# An Antibody Fv Against a DUF5069 Domain

The starting design was an antibody Fv set against a patch of helices and loops on a DUF5069 domain-containing protein from Roseimicrobium sp. ORNL1.

Target sequence: MNPPQRSPREKVGGLFYFGRMLDKIRVHQRGELPEEYHPNFGLAIGMDGRMCSYLGVAFAEVCTRVQQGGTDEEILAWCCEHSGFQLTEERVYIWNEFARKVGWNDLPGRFLRRVKAEDGLADRDDLVTAFEIIDFREGRAK

Starting design: VH: EVQLVQSGAEVKKPGASVKVSCKASGYTFTNDYIHWVRQAPGQGLEWMGRIKGSNGATNYAQKFQGRVTMTRDTSISTAYMELSRLRSDDTAVYYCARYSIMYWGQGTLVTVSS VL: QSVLTQPPSVSEAPRQRVTISCSGSSSNFEGSSIHWYQQLPGKAPKLLIYYSAIRAAGVSDRFSGSKSGTSASLAISGLQSEDEADYYCAALDLSTSRWVFGGGTKLTVL

Predicted starting complex, target first:
């Protein structure tokens, strides 16, 4: 499957995941997001929800803003202005260190292990974090 | 334009089986699940299960385990729902749906009577 | 059993506003998105709202959705006679990956 969205490791404004979230929104608004991604779309306890919560915006508001078009950088700037979030080097660092470790020794990790088992990947002990699992499933990693 | 076109109405006797088809067009059939939802006369909507277009993997509602079988034929972009050991309370309109139940077929009335 | 509870009926006068509630019985629905459907007599259900608050294409802005915790609401403003229908909520139970529908709400416009 050729994934319609970029890797969560690609950065916008220094932030992991933000660009991937925008790709998912754009693809979904065209009716083209594969259904397997739908349960996590905007999910409050998933990466979309956490990215939005960190920036102080509601996911539905971001969806509305994306529908109006513009670059990734313009939409990030809108998020920051809308919520009053100051995008500093420290806040980028904190998000990125959290995001790249989601699934390691944490509550999301229990959910990810169940998903791995359902997909026949239970033996892949090297695939622990959400980023690792996503990039493996989408063919960017082996 | 996405379309889900279902087979025509059926009349069955108790104990028989029924197989309803759902032909999909206007999207890549293998990207999605086909869901089946039924509605008895005067009653609400009831999710029966789903089948993944790409690999045929199924997830059935507990109520229908052992009686329902969902299959698909990717060469003609068609999903099927078969319900066995029919009872009179299986009389309902059976719908197929896709894209997390956002697009619906027209429905197929199945009447189970003696 | 249904784990999404809706009132069986609601009614309100034309041009007024009505809300229809959808209450989940457990935390299994707290993070889940709610879809709302309208079913006119004799018709297949039609999607109104998906992911709790996003209107489907072609749906009037008189329809809006919101969610707080395990509870969701569909609001219809400027009620018209053609809004008389049955309304259903649905959500994915995250623990089983199975969809659940609410029992439905019959809307009567005075």
């Amino acid at each position: 499957m050729n994934p319609p969205q970029r890797s969560p490791r690609e950065k916008v404004g220094g932030l992991f995941y933000f660009g991937r979230m925008l790709d998912k929104i754009r693809v979904h608004q065209r009716g083209e997001l594969p259904e397997e991604y739908h349960p996590n779309f905007g999910l409050a306890i998933g990466m979309d929800g956490r990215m939005c919560s960190y920036l102080g915006v509601a996911f539905a508001e971001v969806c509305t803003r994306v529908q109006q078009g513009g670059t990734d950088e313009e939409i990030l700037a809108w998020c920051c202005e809308h919520s009053g979030f100051q995008l500093t080097e420290e806040r980028v660092y904190i998000w990125n260190e959290f995001a790249r470790k989601v699934g390691w020794n944490d509550l999301p990790g229990r959910f990810l292990r169940r998903v791995k088992a359902e997909d026949g990947l239970a033996d892949r002990d090297d695939l622990v974090t959400a980023f690792e699992i996503i990039d493996f499933r989408e063919g960017r990693a082996k | 334009e996405v379309q889900l076109v279902q087979s025509g109405a059926e009349v069955k006797k108790p104990g028989a089986s029924v197989k309803v088809s759902c032909k999909a067009s206007g999207y890549t059939f293998t990207n999605d699940y086909i869901h089946w939802v039924r509605q008895a006369p005067g009653q609400g909507l009831e999710w029966m299960g789903r089948i993944k277009g790409s690999n045929g993997a199924t997830n059935y509602a507990q109520k229908f385990q052992g009686r329902v079988t969902m299959t698909r034929d990717t060469s003609i972009s068609t999903a099927y729902m078969e319900l066995s050991r029919l009872r009179s309370d299986d009389t309902a309109v059976y719908y197929c749906a896709r894209y997390s139940i956002m697009y619906w077929g027209q429905g197929t009335l199945v009447t189970v009577s003696s | 059993q249904s784990v999404l509870t809706q009132p069986p009926s609601v009614s309100e006068a034309p041009r007024q506003r009505v809300t229809i509630s959808c209450s989940g019985s457990s935390s299994n629905f707290e993070g889940s998105s709610i879809h709302w459907y309208q079913q006119l007599p004799g018709k297949a259900p039609k999607l109104l709202i998906y992911y709790s608050a996003i209107r489907a294409a072609g749906v009037s802005d008189r329809f809006s959705g919101s969610k707080s915790g395990t509870s969701a609401s569909l609001a219809i403003s400027g009620l018209q006679s053609e809004d008389e229908a049955d309304y259903y909520c649905a959500a994915l139970d995250l623990s089983t990956s199975r969809w659940v529908f609410g029992g439905g709400t019959k809307l009567t416009v005075l």

Numbering is sequential along each chain. Binder residues are marked heavy or light, and all others belong to the target. Every structure and outcome here was computed, not measured, and real binding may differ.

In CDR-H3, heavy Y99 lay against target H28, G31 and H38, hydrogen bonding to H28 and the backbone of E32 and L33. Target E35 accepted hydrogen bonds from heavy H35 and from the backbone of heavy Y33, heavy Y99 and heavy S100, although the like charge of heavy D32 was close by. Heavy K52 formed a salt bridge with E36. Light Y51 met H28 and F41, and light L92 rested on P39.

## 1. Light Y51F

In the light Y51F variant, the binder's predicted hold on the target was about the same. Removing the hydroxyl cost this CDR-L2 residue its hydrogen bond to H28, and the ring settled against H38 and F41. Neighbouring light Y50 took up bonding to H28, which may have compensated. The starting design remained the running best.

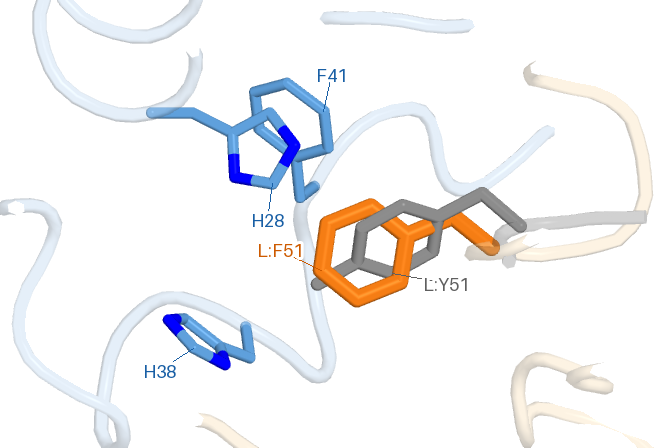
Light Y51F is shown with target H28, H38 and F41, the old side chain in gray, the new in orange and the target residues in blue. Here and below, any dashes link polar atoms that lie close in one sampled model; the text goes by what most predictions agree on, which may be fewer bonds.

## 2. Light G31Y and light S95I

Grafting light G31Y and light S95I onto the running best improved its modelled grip. In CDR-L1, glycine had only grazed L43 and A44, whereas tyrosine lay against I45. In CDR-L3, serine's faint contact with R114 gave way to an isoleucine with no lasting partner. Light Y51 also gained a hydrogen bond to H38. Covering a hydrophobic loop residue plausibly helped, but neither replacement was tested alone. Both were carried forward.

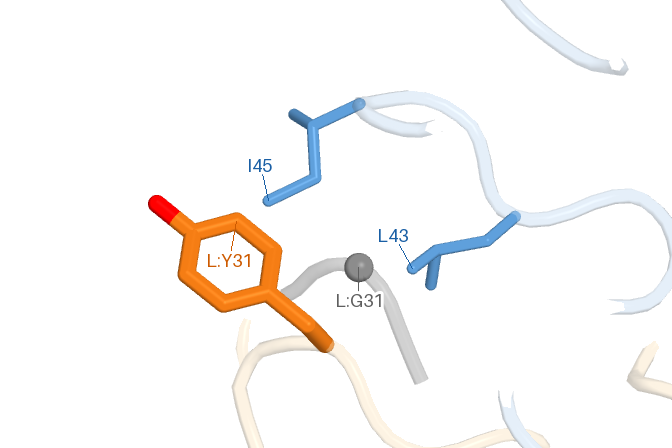
Light G31Y is shown with target L43 and I45.

## 3. Heavy Y99L, light Y51Q and light L92F

The predicted effect of heavy Y99L, light Y51Q and light L92F was to reduce binding greatly. Leucine still touched G31 and H38 but lost tyrosine's hydrogen bonds and its contact with H28, E32 and L33. Glutamine left H28 and bonded to the backbone of H38 and F41, while phenylalanine sat more fully on P39. The losses around H28 probably outweighed these gains, and the variant was dropped.

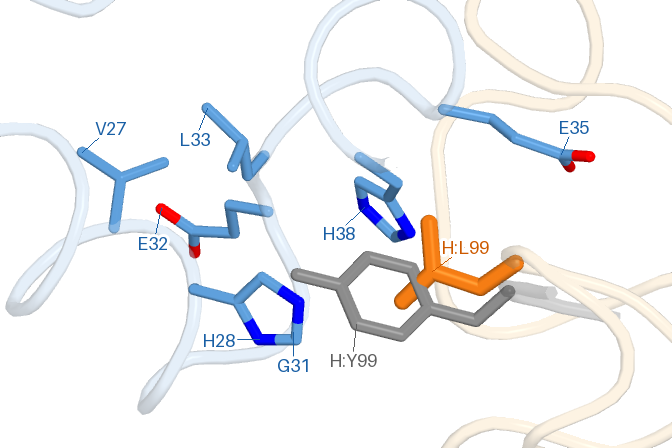
Heavy Y99L is shown with target H28, G31, E32, L33 and H38.

## 4. Heavy M102A

In the heavy M102A variant, the computed hold was stronger. This CDR-H3 methionine had leaned on H28, while alanine made no persistent contact. The backbone of heavy Y99 regained a hydrogen bond to E35, though light Y51 lost its bond to H38. The smaller side chain may have let the loop settle more comfortably. The replacement was kept.

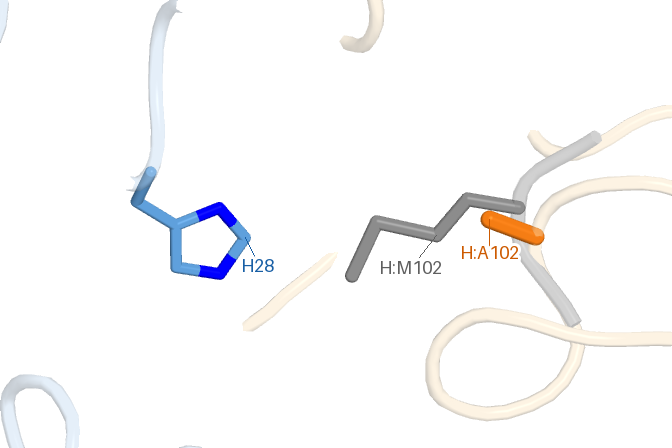
Heavy M102A is shown with target H28.

## 5. Heavy Y99W and heavy S100D

Adding heavy Y99W and heavy S100D to the running best sharply loosened its predicted grip. Tryptophan still covered H28, G31 and H38 and bonded to the L33 backbone, but the bonds to H28, E32 and E35 disappeared. Aspartate kept serine's bond to H38 while placing a negative charge beside E35, where a hydroxyl had been a bonding partner. Repulsion and lost bonds may both have contributed. Neither replacement was retained.

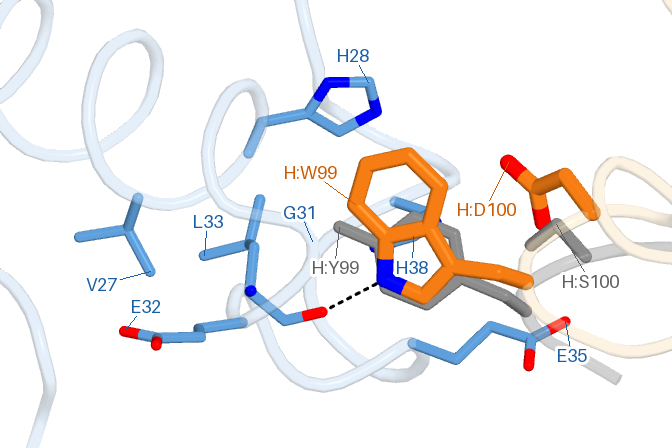
Heavy Y99W and heavy S100D are shown with target H28, G31, L33, E35 and H38.

## 6. Heavy Y99S and light Y51Q

Relative to the running best, heavy Y99S with light Y51Q greatly reduced expected binding. Serine, far shorter than tyrosine, merely brushed L33, E35 and H38, and glutamine again exchanged H28 for backbone bonds. The binder shifted, gaining a salt bridge from heavy R50 to E35 but losing hydrogen bonds to that glutamate from heavy Y33 and heavy S100. The new arrangement was apparently a poor substitute and was discarded.

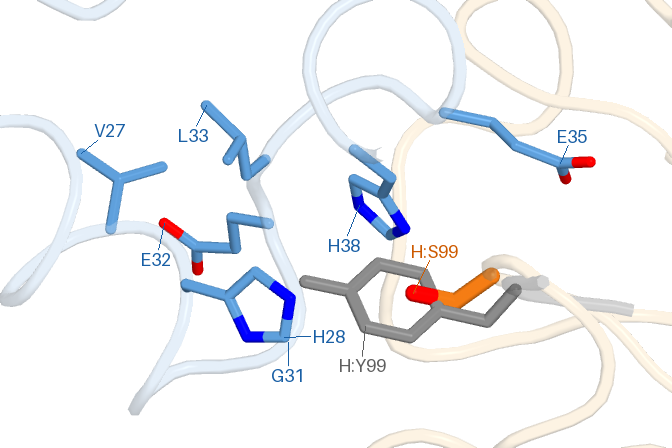
Heavy Y99S is shown with target H28, G31, L33, E35 and H38.

## 7. Light Y31A and light L92F

With light Y31A and light L92F, the modelled hold was essentially unchanged. Alanine still reached I45, phenylalanine took leucine's place on P39, and light L94 gained contact with L43. These nonpolar contacts seemed tolerant of side-chain size, although opposing effects could have cancelled. The running best stood.

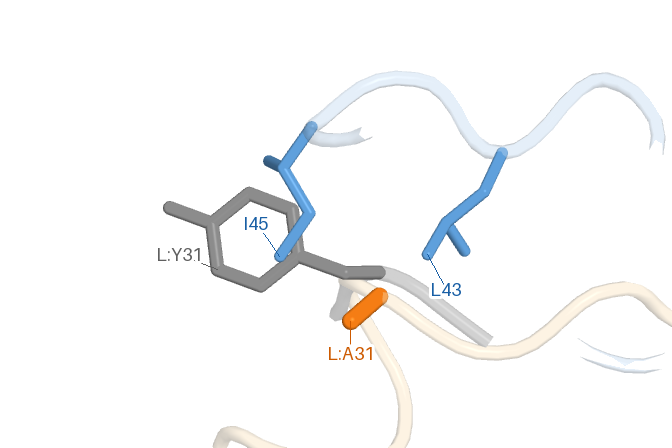
Light Y31A is shown with target L43 and I45.

## 8. Heavy Y99H and light Y31D

Grafting heavy Y99H and light Y31D onto the running best left its predicted grip far looser. Histidine preserved ring contact with H28, G31 and H38 but none of tyrosine's hydrogen bonds. Aspartate stayed against I45, putting a charge on a nonpolar surface, and light L92 lost P39. A ring alone seemed insufficient at heavy position 99, though the aspartate may have shared the blame. Both were dropped.

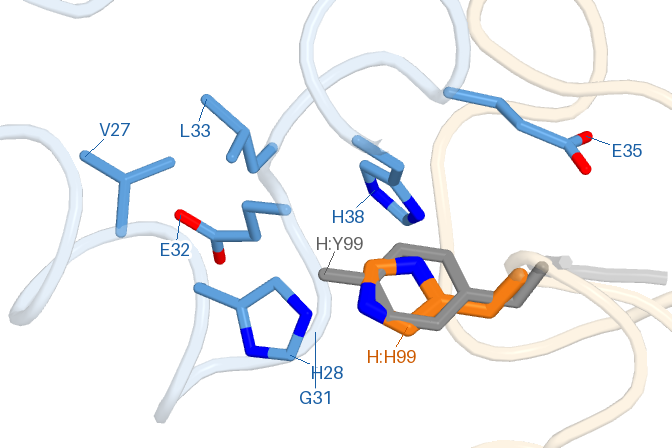
Heavy Y99H is shown with target H28, G31, E32, L33 and H38.

## 9. Heavy D32L, heavy Y99D and light I95L

Together, heavy D32L, heavy Y99D and light I95L reduced computed binding severely and were rejected. The variant could not be placed reliably on the target, so its contacts were unknown. One negative charge near E35 had been removed from CDR-H1, but another had replaced the central aromatic ring, plausibly a costly exchange.

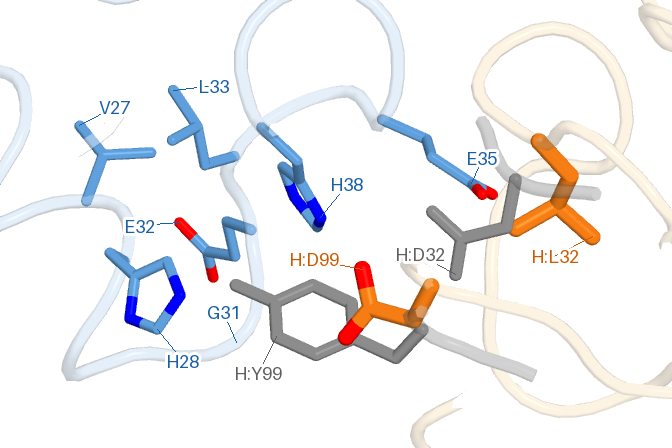
Heavy Y99D and heavy D32L are shown with target H28, E32, E35 and H38.

## 10. Heavy Y99L, heavy S100R and light Y51F

In the variant with heavy Y99L, heavy S100R and light Y51F, the expected hold was far weaker, and no trustworthy binding arrangement emerged. Each replacement removed a hydroxyl from the network around H28, E35 and H38. Arginine might complement E35 in charge, but it was perhaps too bulky for serine's place. None was carried forward.

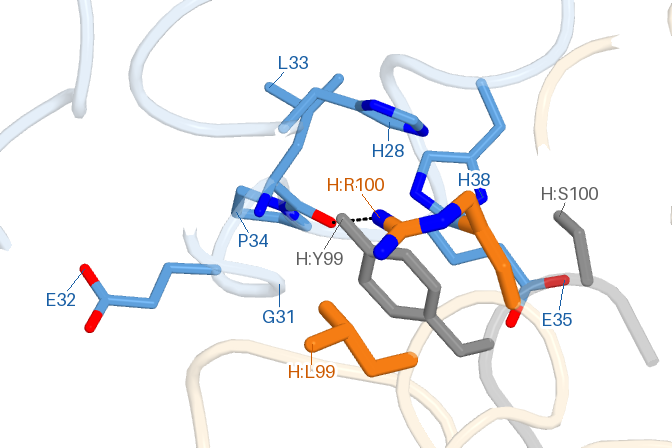
Heavy Y99L and heavy S100R are shown with target H28, L33, P34, E35 and H38.

## 11. Heavy Y99P, heavy S100F and light Y31N

Introducing heavy Y99P, heavy S100F and light Y31N greatly loosened the predicted grip. The binder's position was again uncertain, leaving only chemical inference. Proline lacks both tyrosine's aromatic ring and a backbone NH to offer E35, and phenylalanine cannot reproduce serine's side-chain hydrogen bonds. The running best was unchanged.

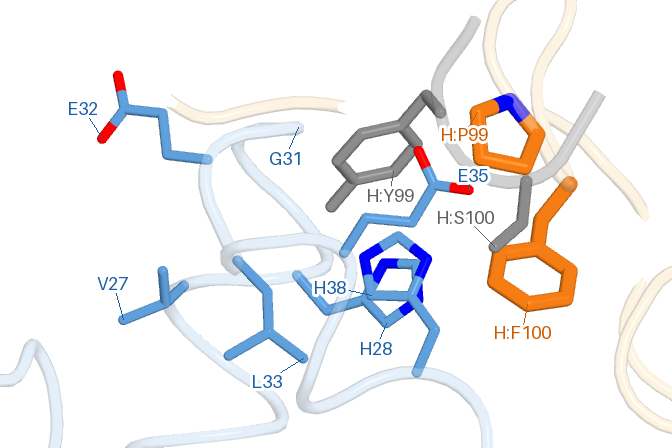
Heavy Y99P and heavy S100F are shown with target H28, G31, E35 and H38, the variant being overlaid on the earlier design's pose.

## 12. Heavy I101L, light S33N and light S52T

The modelled effect of heavy I101L, light S33N and light S52T was to improve binding. In CDR-L1, serine had scarcely reached F41, whereas the longer asparagine hydrogen bonded to its backbone. The other two positions had no consistent target contact before or after, and heavy Y99 lost its bond to the H28 side chain. The asparagine bond offered the most visible explanation, but its effect was not isolated. All three were kept.

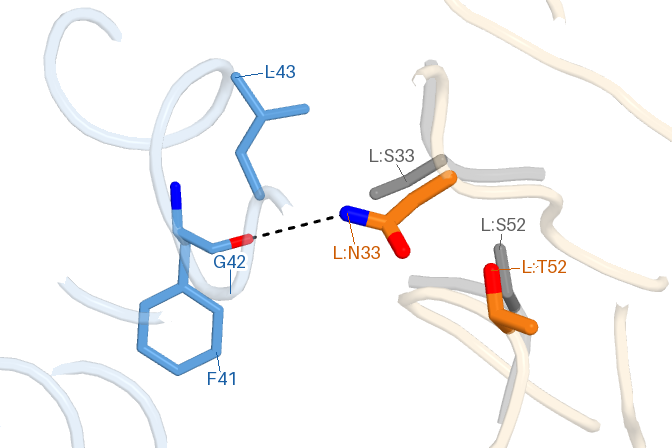
Light S33N and light S52T are shown with target F41, G42 and L43.

## 13. Heavy Y99N and light S97E

With heavy Y99N and light S97E, the predicted hold was weaker. Asparagine retained only the bond from its own backbone to E35, giving up tyrosine's contacts with H28, G31, E32, L33 and H38. In CDR-L3, serine had skimmed R114, but glutamate formed no stable salt bridge there. Loss of the tyrosine seemed the likelier cause, and the variant was set aside.

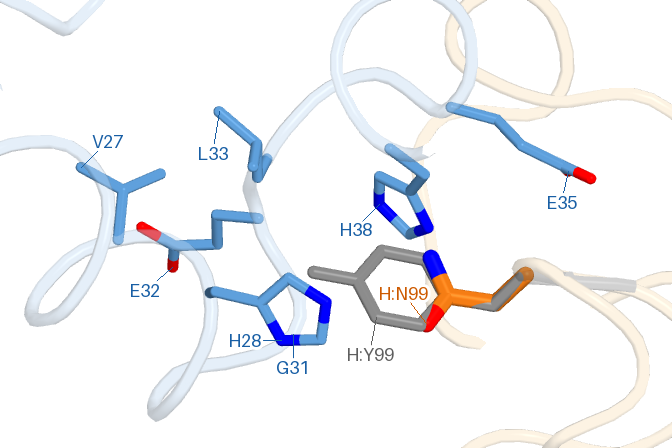
Heavy Y99N is shown with target H28, G31, E32, L33, E35 and H38.

## 14. Light Y51W

Grafting light Y51W onto the running best loosened its computed grip. Tryptophan kept tyrosine's contacts with H28 and F41, added H38, and bonded to the backbone of H38 and F41. Heavy Y99 also recovered its bond to the H28 side chain. These richer contacts did not explain the decline, though the larger ring may have imposed strain. Tyrosine stayed.

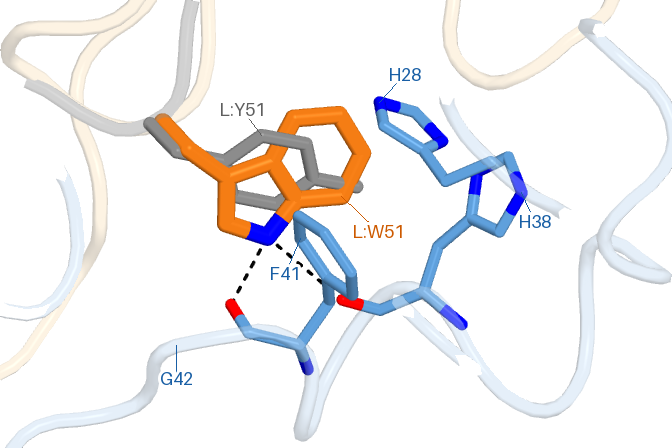
Light Y51W is shown with target H28, H38, F41 and G42.

## 15. Light Y50N

Relative to the running best, light Y50N improved predicted binding. This framework tyrosine beside CDR-L2 had pressed against H28, which asparagine only grazed. No new contact accounted for the gain. As with heavy M102A, removing bulk near H28 may have eased crowding. The replacement was kept.

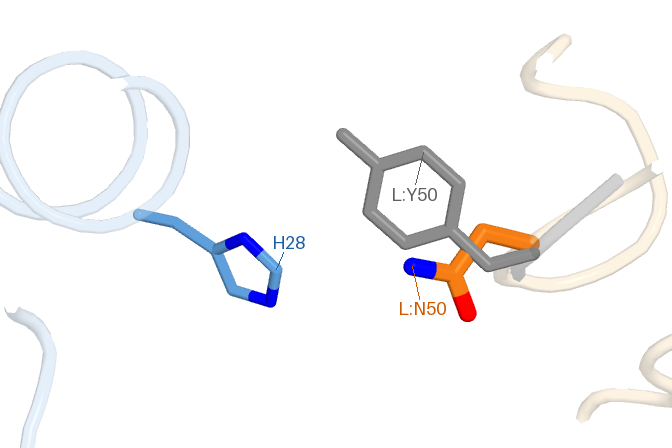
Light Y50N is shown with target H28.

## The final design and what the target favored

The best design combined heavy I101L and M102A with light G31Y, S33N, Y50N, S52T and S95I. It was predicted to bind far better than the start, with a confidently modelled interface.

Final design: VH: EVQLVQSGAEVKKPGASVKVSCKASGYTFTNDYIHWVRQAPGQGLEWMGRIKGSNGATNYAQKFQGRVTMTRDTSISTAYMELSRLRSDDTAVYYCARYSLAYWGQGTLVTVSS VL: QSVLTQPPSVSEAPRQRVTISCSGSSSNFEYSNIHWYQQLPGKAPKLLINYTAIRAAGVSDRFSGSKSGTSASLAISGLQSEDEADYYCAALDLITSRWVFGGGTKLTVL

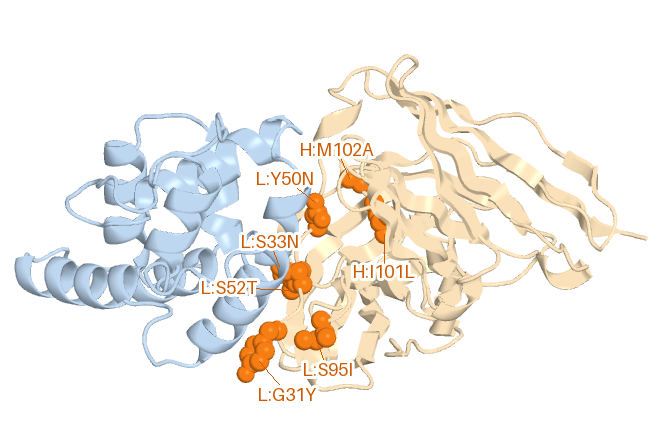
The whole final complex is shown with the target in pale blue, the binder in pale orange and side chains that differ from the start as orange spheres.

Above all, the predictions favored tyrosine at heavy 99, with its ring against H28, G31 and H38 and hydrogen bonds to the nearby target backbone. Every variant lacking it fared worse, although each also carried other replacements. Beside it, a small hydrogen-bonding serine at heavy 100 suited E35 and H38, supported by heavy Y33 and heavy H35 at E35 and by positively charged heavy K52 at E36.

On the light chain, the predictions favored a moderately sized aromatic at position 51, where phenylalanine matched tyrosine and tryptophan fell short. An amide at light 33, reaching the F41 backbone, accompanied improvement. Nonpolar contacts completed the interface: light Y31 on I45, light L92 on P39, light L94 on L43, and light I54 on F59, A60 and C63.

The changes to avoid, by these predictions, were replacing heavy Y99 and probably placing charge or bulk at heavy 100. Extra contact was not always useful, since smaller side chains were favored at heavy 102 and light 50 even though both withdrew from H28.